The target is an Hpt domain-containing protein from Gammaproteobacteria.

Target sequence: MTELSPRAQVLQAQLLRRYLDSIPEKLTQLADAWAVVQASAWSADSLARLKTPVHRLAGSAGSYGLEEVGLAARTLDASLKVSGPTPEQQDEIEQQLETLLCALAVAQKKT

Starting binder: MSEEERRRRRRRLRERAAERAFKLVGRILRRLEKEGDGDIDEEVIELLMSFANRVAEYARDSA

Folding the sequences together gives this model.
Amino acid sequence: MTELSPRAQVLQAQLLRRYLDSIPEKLTQLADAWAVVQASAWSADSLARLKTPVHRLAGSAGSYGLEEVGLAARTLDASLKVSGPTPEQQDEIEQQLETLLCALAVAQKKT
Amino acid sequence: MSEEERRRRRRRLRERAAERAFKLVGRILRRLEKEGDGDIDEEVIELLMSFANRVAEYARDSA
């Protein structure tokens, strides 16, 4: 699929734009979940709540060509399988969240 | 642990969470500054600051 009709190109751009326009809402979901993770001292319930929006990003971003978002989300999603993370694992999860937030910001900038 | 002690501990954790969120966003902004020749779109800054401000609102609203 290397060439699309002009109408199809417009529709594809509109779908991508709609996805990108949802990025502020996705960041709000991540912020809310992250606040609870830290306030609950990394409780299992709070990690499960964070995993939900991360997992959705991991599954959807590639369909919109957002490879950096997809990679960062999959990496963090895998790390959120742990229960009772050690301080080192907590630092890794925070760094992975940092990478995901950076990728989301860059994705919004590209358009 | 008494209920009052749990409330004070939760408050301290929330305050630290807000501080960490601003530090995290600061690291992202510094990384983007290097990649973008020192110029970052105002909308990107607002987006990332909204993340940290949202975490901080959680801490304030629960105190």
């Amino acid at each position: 699929m290397t060439e699309l009709s002009p109408r199809a190109q417009v529709l594809q751009a509109q779908l991508l734009r709609r996805y990108l326009d949802s990025i502020p809402e996705k960041l709000t979901q991540l912020a809310d979940a992250w606040a609870v993770v830290q306030a609950s001292a990394w409780s299992a319930d709070s990690l499960a709540r964070l995993k939900t929006p991360v997992h959705r990003l991991a599954g959807s971003a590639g369909s919109y060509g957002l490879e950096e978002v997809g990679l960062a989300a999959r990496t963090l999603d895998a790390s959120l399988k742990v229960s009772g993370p050690t301080p080192e694992q907590q630092d890794e999860i925070e760094q992975q969240l940092e990478t995901l937030l950076c990728a989301l910001a860059v994705a919004q900038k590209k358009t | 642990m008494s209920e009052e002690e749990r409330r004070r501990r939760r408050r301290r954790l929330r305050e630290r969470a807000a501080e960490r969120a601003f530090k995290l966003v600061g690291r992202i902004l510094r990384r983007l500054e290097k990649e973008g020749d020192g110029d970052i779109d105002e909308e990107v800054i607002e987006l990332l600051m909204s993340f940290a401000n949202r975490v901080a609102e959680y801490a304030r609203d629960s105190a």

All structures and effects on binding are a model's plausible estimates, and none has been measured.

## Round 1: V44T

Val44, on the binder's second helix, rests against target Lys109. Predicted binding after V44T is greatly improved, and the variant becomes the working design. Threonine is similar in size but more polar, and only grazes target Ala105 and Lys109. The contacts do not explain the gain.

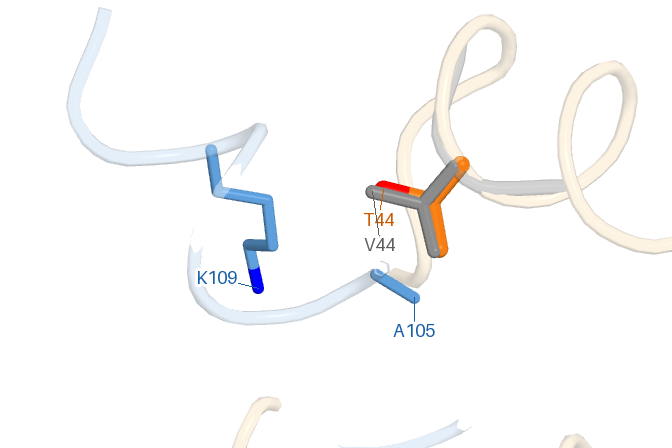
V44T beside Ala105 and Lys109, with the old side chain gray, the new one orange and target residues blue. In every panel, a dashed line is a polar contact in that particular model; the text follows the consensus of the predictions, so the two can differ.

## Round 2: L24I+I28L

On the first helix, Leu24 touches target Glu94 and Glu98, while Ile28 meets target Glu98, Leu101 and Cys102. After L24I+I28L, the predicted affinity is lower, so the pair is dropped. Both positions keep their partners and Ile24 adds target Trp34, but binder Arg27 stops packing against Glu98. Altered branching may disturb the fit.

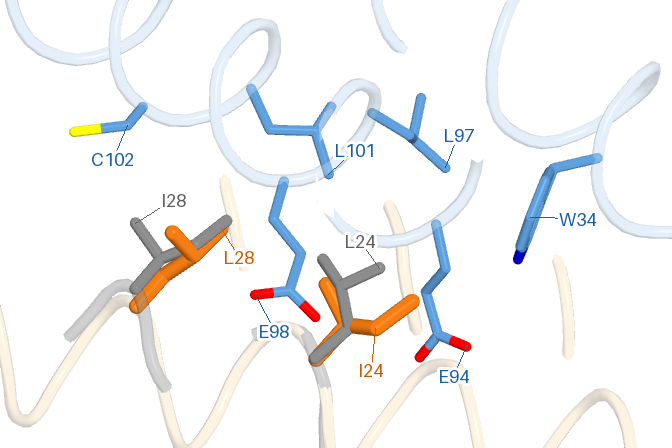
L24I+I28L near target Trp34, Glu94, Glu98, Leu101 and Cys102.

## Round 3: F51I

Phe51, on the second helix, sits among target Leu30, Ala31, Trp34 and Leu101. F51I strongly disfavors binding in the model and is discarded. The binder can no longer be placed reliably, probably because isoleucine cannot fill this hydrophobic pocket as a flat ring does.

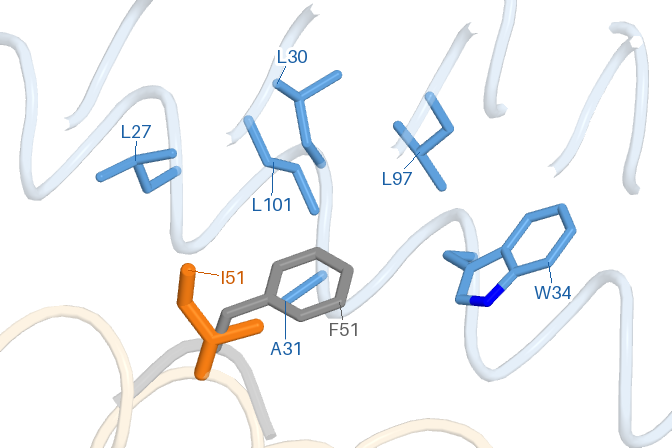
F51I with target Leu30, Ala31, Trp34 and Leu101.

## Round 4: V55A

One turn along, Val55 covers target Ala31 and Ala35. The modelled V55A variant is seemingly a much weaker binder, and valine stays. Ala55 scarcely reaches Ala35, and binder Leu47 loses target Ile23 and Ala105. Opposite such small residues, the binder likely has to supply the bulk.

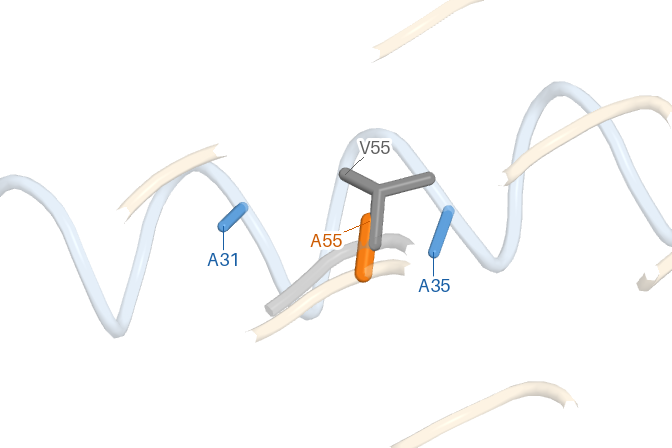
V55A opposite target Ala31 and Ala35.

## Round 5: F51M

This swap replaces the ring lying against target Trp34 and Leu101 with a flexible chain. The computed effect of F51M is severely detrimental, and Phe51 remains. Again no dependable binding arrangement emerges, suggesting that the pocket needs shape as well as hydrophobicity.

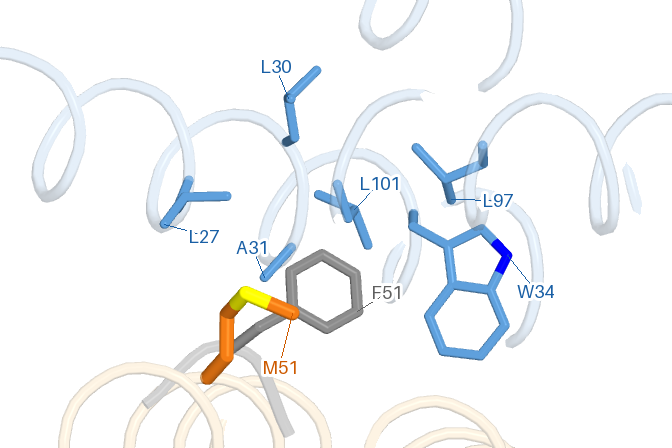
F51M among target Leu30, Ala31, Trp34 and Leu101.

## Round 6: L24Y+L47H

Leu24 lies against target Glu94 and Glu98, and second-helix Leu47 spans target Ile23, Pro24, Leu27, Ala105 and Gln108. Predicted binding after L24Y+L47H is sharply reduced, and neither swap is kept. Tyr24 hydrogen-bonds to Glu94 and trades Glu98 for target Trp34, while His47 retains only Leu27 and Gln108. Polar histidine may suit this largely nonpolar patch poorly, though tyrosine could share the blame.

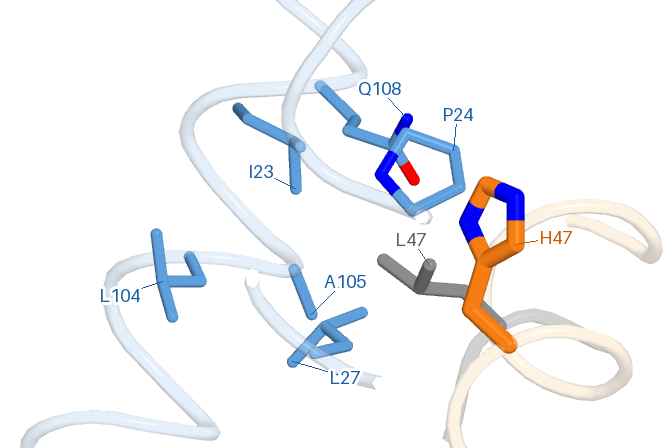
L47H near target Ile23, Pro24, Leu27, Ala105 and Gln108.

## Round 7: I28V+L47F

Ile28 contacts target Glu98, Leu101 and Cys102, and Leu47 occupies the patch around target Leu27. After I28V+L47F, the expected affinity is higher, and both swaps join the working design. Val28 keeps all three partners, while Phe47 exchanges target Pro24 for Leu104. Binder Arg31 gains a hydrogen bond to target Thr99, and binder Leu48 regains target Leu101. The pair may seat the helices more snugly, but neither swap can be credited alone.

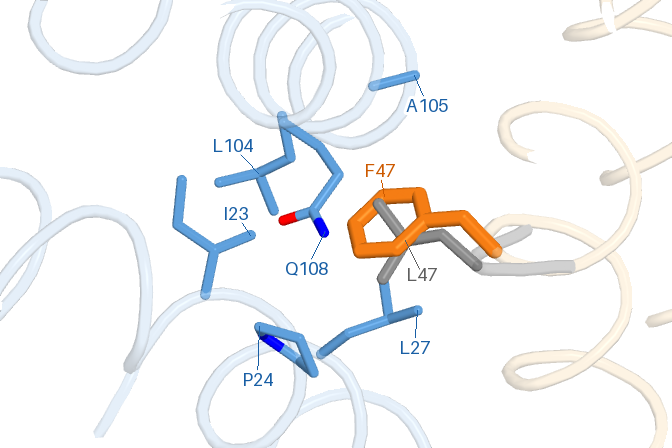
L47F beside target Ile23, Leu27, Leu104, Ala105 and Gln108.

## Round 8: V55L+Y58K

Val55 faces target Ala31 and Ala35, and nearby Tyr58 lies across target Ala35, Val36 and Ala39. V55L+Y58K disfavors binding in the prediction and is set aside. Leu55 adds target Trp34, while Lys58 touches only target Asp32 and Ala35. The binder's first helix loses contacts with target Gln38 and Ala39, perhaps because the larger leucine props it away.

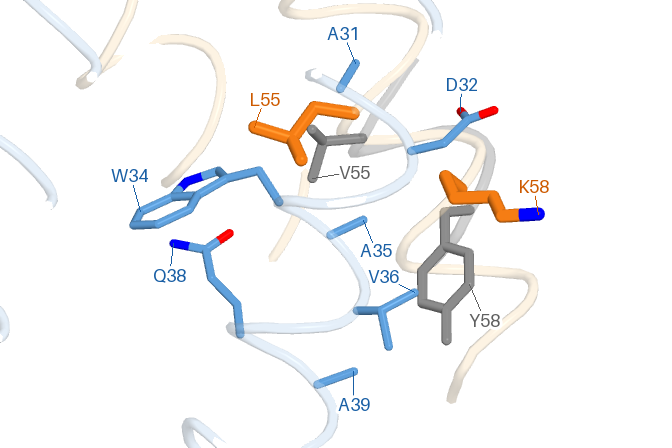
V55L+Y58K along target Ala31, Asp32, Trp34, Ala35 and Ala39.

## Round 9: T44N+F47L

Thr44 brushes target Ala105 and Lys109, and Phe47 contacts target Ile23, Leu27, Leu104, Ala105 and Gln108. The modelled T44N+F47L variant appears to bind more weakly and is not retained. Asn44 hydrogen-bonds to Gln108 and the Ala105 backbone, but Leu47 misses Leu104, and binder Leu48 loses target Leu101 and Ala105. Exposed hydrogen bonds compete with water and may not repay the lost packing.

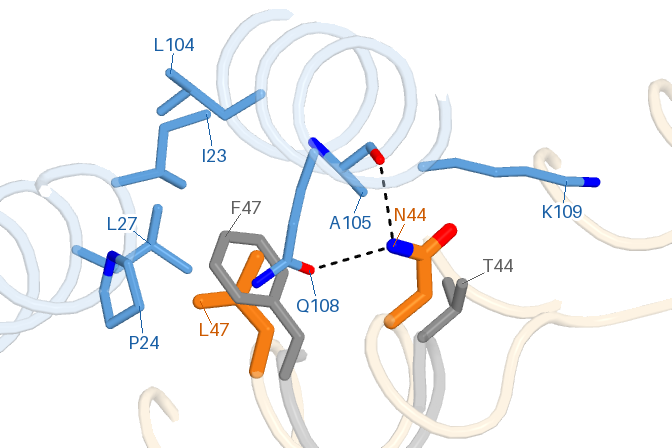
T44N+F47L near target Leu27, Leu104, Ala105, Gln108 and Lys109.

## Round 10: L32R+F51M

First-helix Leu32 touches target Cys102, while Phe51 fills its pocket, now including target Leu27. The predicted effect of L32R+F51M is highly detrimental, so the working design stands. The model finds no trustworthy placement for the binder. F51M did this by itself earlier, so little can be learned about Arg32.

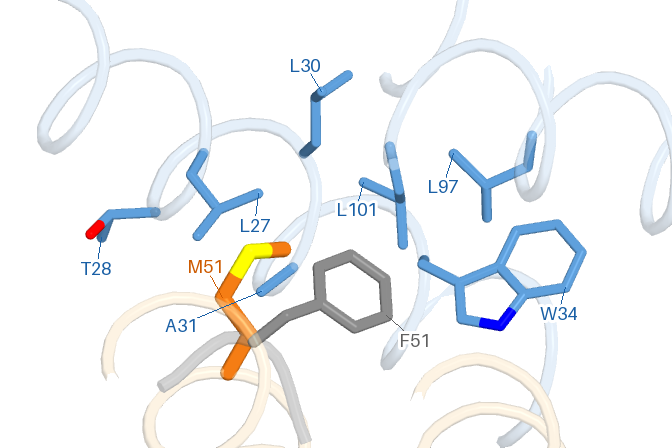
F51M, overlaid on the earlier design's pose, with target Leu27, Leu30, Trp34 and Leu101.

## Round 11: F47Y

This swap adds a hydroxyl to the ring that touches target Ile23, Leu27, Leu104, Ala105 and Gln108. Computed binding after F47Y is greatly reduced, and phenylalanine is retained. Tyr47 reaches target Pro24 but leaves Leu104 and Ala105. The hydroxyl, with no evident hydrogen-bond partner, probably displaces the ring from its nonpolar seat.

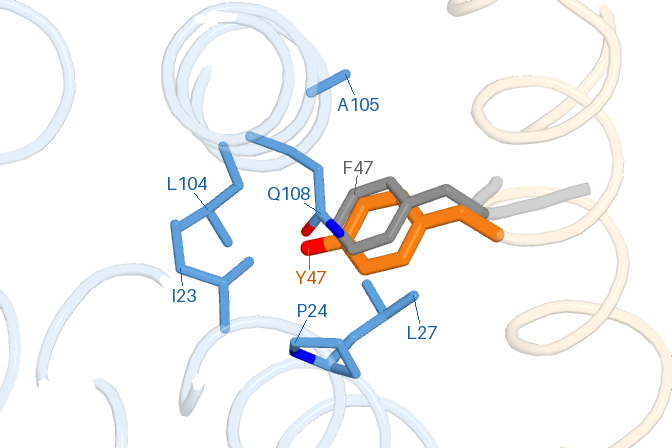
F47Y with target Pro24, Leu27, Leu104 and Ala105.

## Round 12: F47V+V55M

Phe47 bridges target Leu27 and Leu104, and Val55 covers target Ala31 and Ala35. After F47V+V55M, the predicted affinity is far lower, and both are discarded. Val47 reaches only target Leu27 and Gln108, while Met55 trades Ala31 for target Trp34. Valine may be too short for the first site, methionine too long for the second, or both.

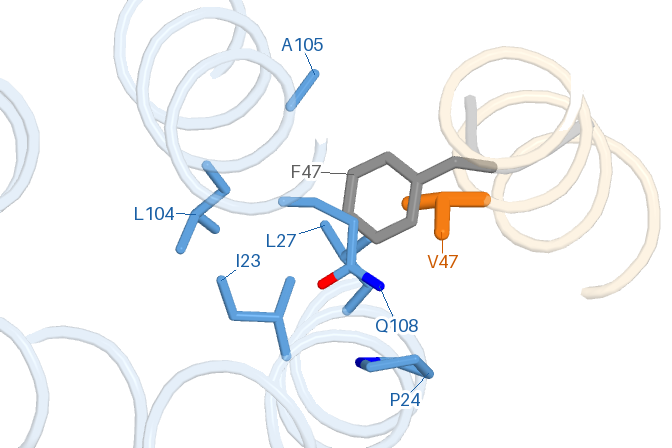
F47V facing target Ile23, Leu27, Leu104 and Gln108.

## Round 13: F51I+R54K

Phe51 sits against target Trp34 and Leu101, while neighboring Arg54 touches target Thr28 and Ala31 and forms a salt bridge with target Asp32. F51I+R54K heavily disfavors modelled binding and is rejected. The binder's position becomes uncertain, as with F51I alone. Losing the ring is probably explanation enough, leaving the charge-preserving lysine swap unjudged.

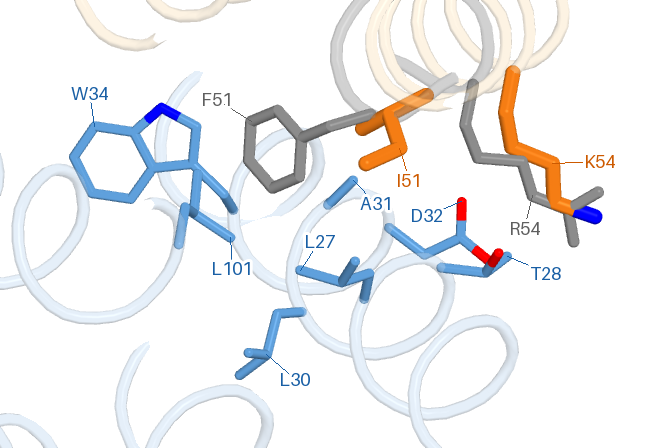
F51I+R54K near target Thr28, Ala31, Asp32, Trp34 and Leu101.

## Round 14: F47L+Y58A

Phe47 lies in the patch around target Leu27, and Tyr58 covers target Ala35, Val36 and Ala39. The modelled F47L+Y58A variant seems about equal as a binder, and the working design is unchanged. Leu47 touches only target Pro24, Leu27 and Gln108, and Ala58 only target Asp32. Binder Val55 gains target Trp34 as Phe51 loses it. The contacts do not explain this tolerance, but neither replaced ring appears indispensable.

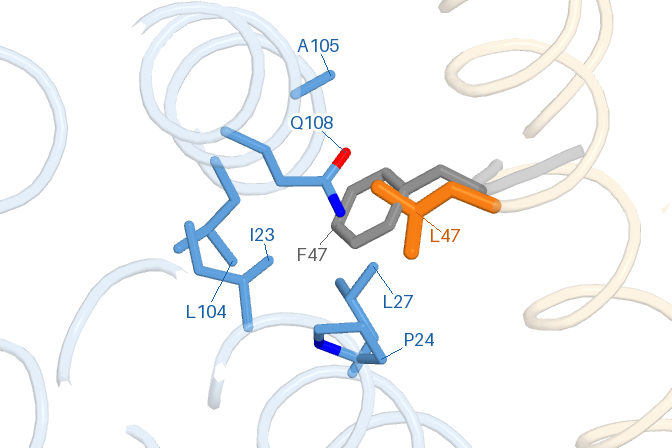
F47L beside target Pro24, Leu27 and Gln108.

## Round 15: A17H

Ala17, on the first helix, touches target Gln38. The computed effect of A17H is detrimental, so it is not carried forward. His17 still meets Gln38, but binder Arg20 loses its hydrogen bond to that residue and binder Leu13 leaves target Ala39. The polar ring may fit awkwardly and unsettle its neighbors.

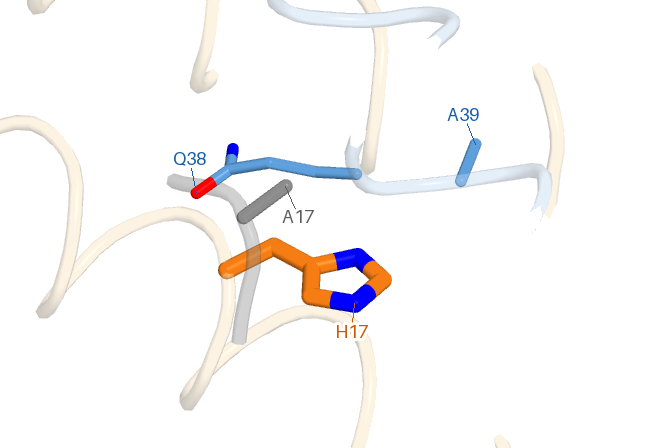
A17H next to target Gln38 and Ala39.

## Round 16: A17I+A63L

Ala17 rests on target Gln38, while Ala63, in the binder's C-terminal tail, has no consistent target contact. Predicted binding after A17I+A63L is improved, and both swaps are adopted. Ile17 meets target Gln38 and Ala39, and Leu63 covers target Ala35 and Ala39. Together they likely extend the hydrophobic packing over these alanines, although their separate contributions are unknown.

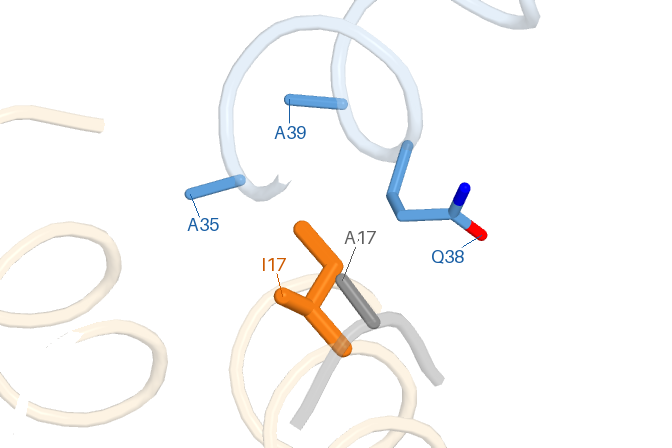
A17I with target Ala35, Gln38 and Ala39.

## What the target wants

The best design carries A17I+I28V+V44T+L47F+A63L. It is predicted to bind far better than the start, with a confidently modelled interface.

Final binder: MSEEERRRRRRRLRERIAERAFKLVGRVLRRLEKEGDGDIDEETIEFLMSFANRVAEYARDSL

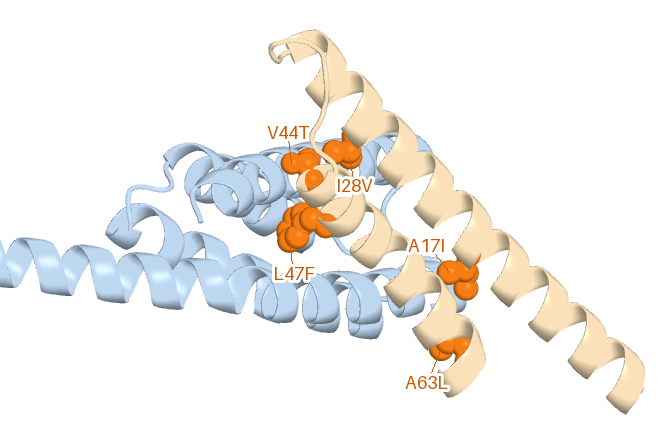
The final complex, with the target pale blue, the binder pale orange and side chains that differ from the start as orange spheres.

The predictions favor a hydrophobic core centered on the binder's second helix. Phe51, against target Leu27, Leu30, Ala31, Trp34 and Leu101, looks essential, since neither isoleucine nor methionine replaces it. Position 55 suits valine: alanine appears too small, and longer side chains lose ground, though only in paired swaps. Position 47 suits phenylalanine or leucine, whereas tyrosine fares badly, as do the pairs containing histidine or valine there. At the edge, position 44 strongly favors threonine over valine, for reasons that remain unclear.

The favored design also has Val28 against target Leu101 and Cys102, and aliphatic side chains at 17 and 63 over target Ala39. Around this core, binder Arg27 forms salt bridges with target Glu94 and Glu98, as binder Arg54 does with target Asp32. Binder Arg20 and Arg31 hydrogen-bond to target Gln38 and Thr99, respectively, though none of these arginines is tested alone. The predictions argue against removing the ring at 51, placing polar rings at 17 or 47, and giving up nonpolar packing for peripheral hydrogen bonds.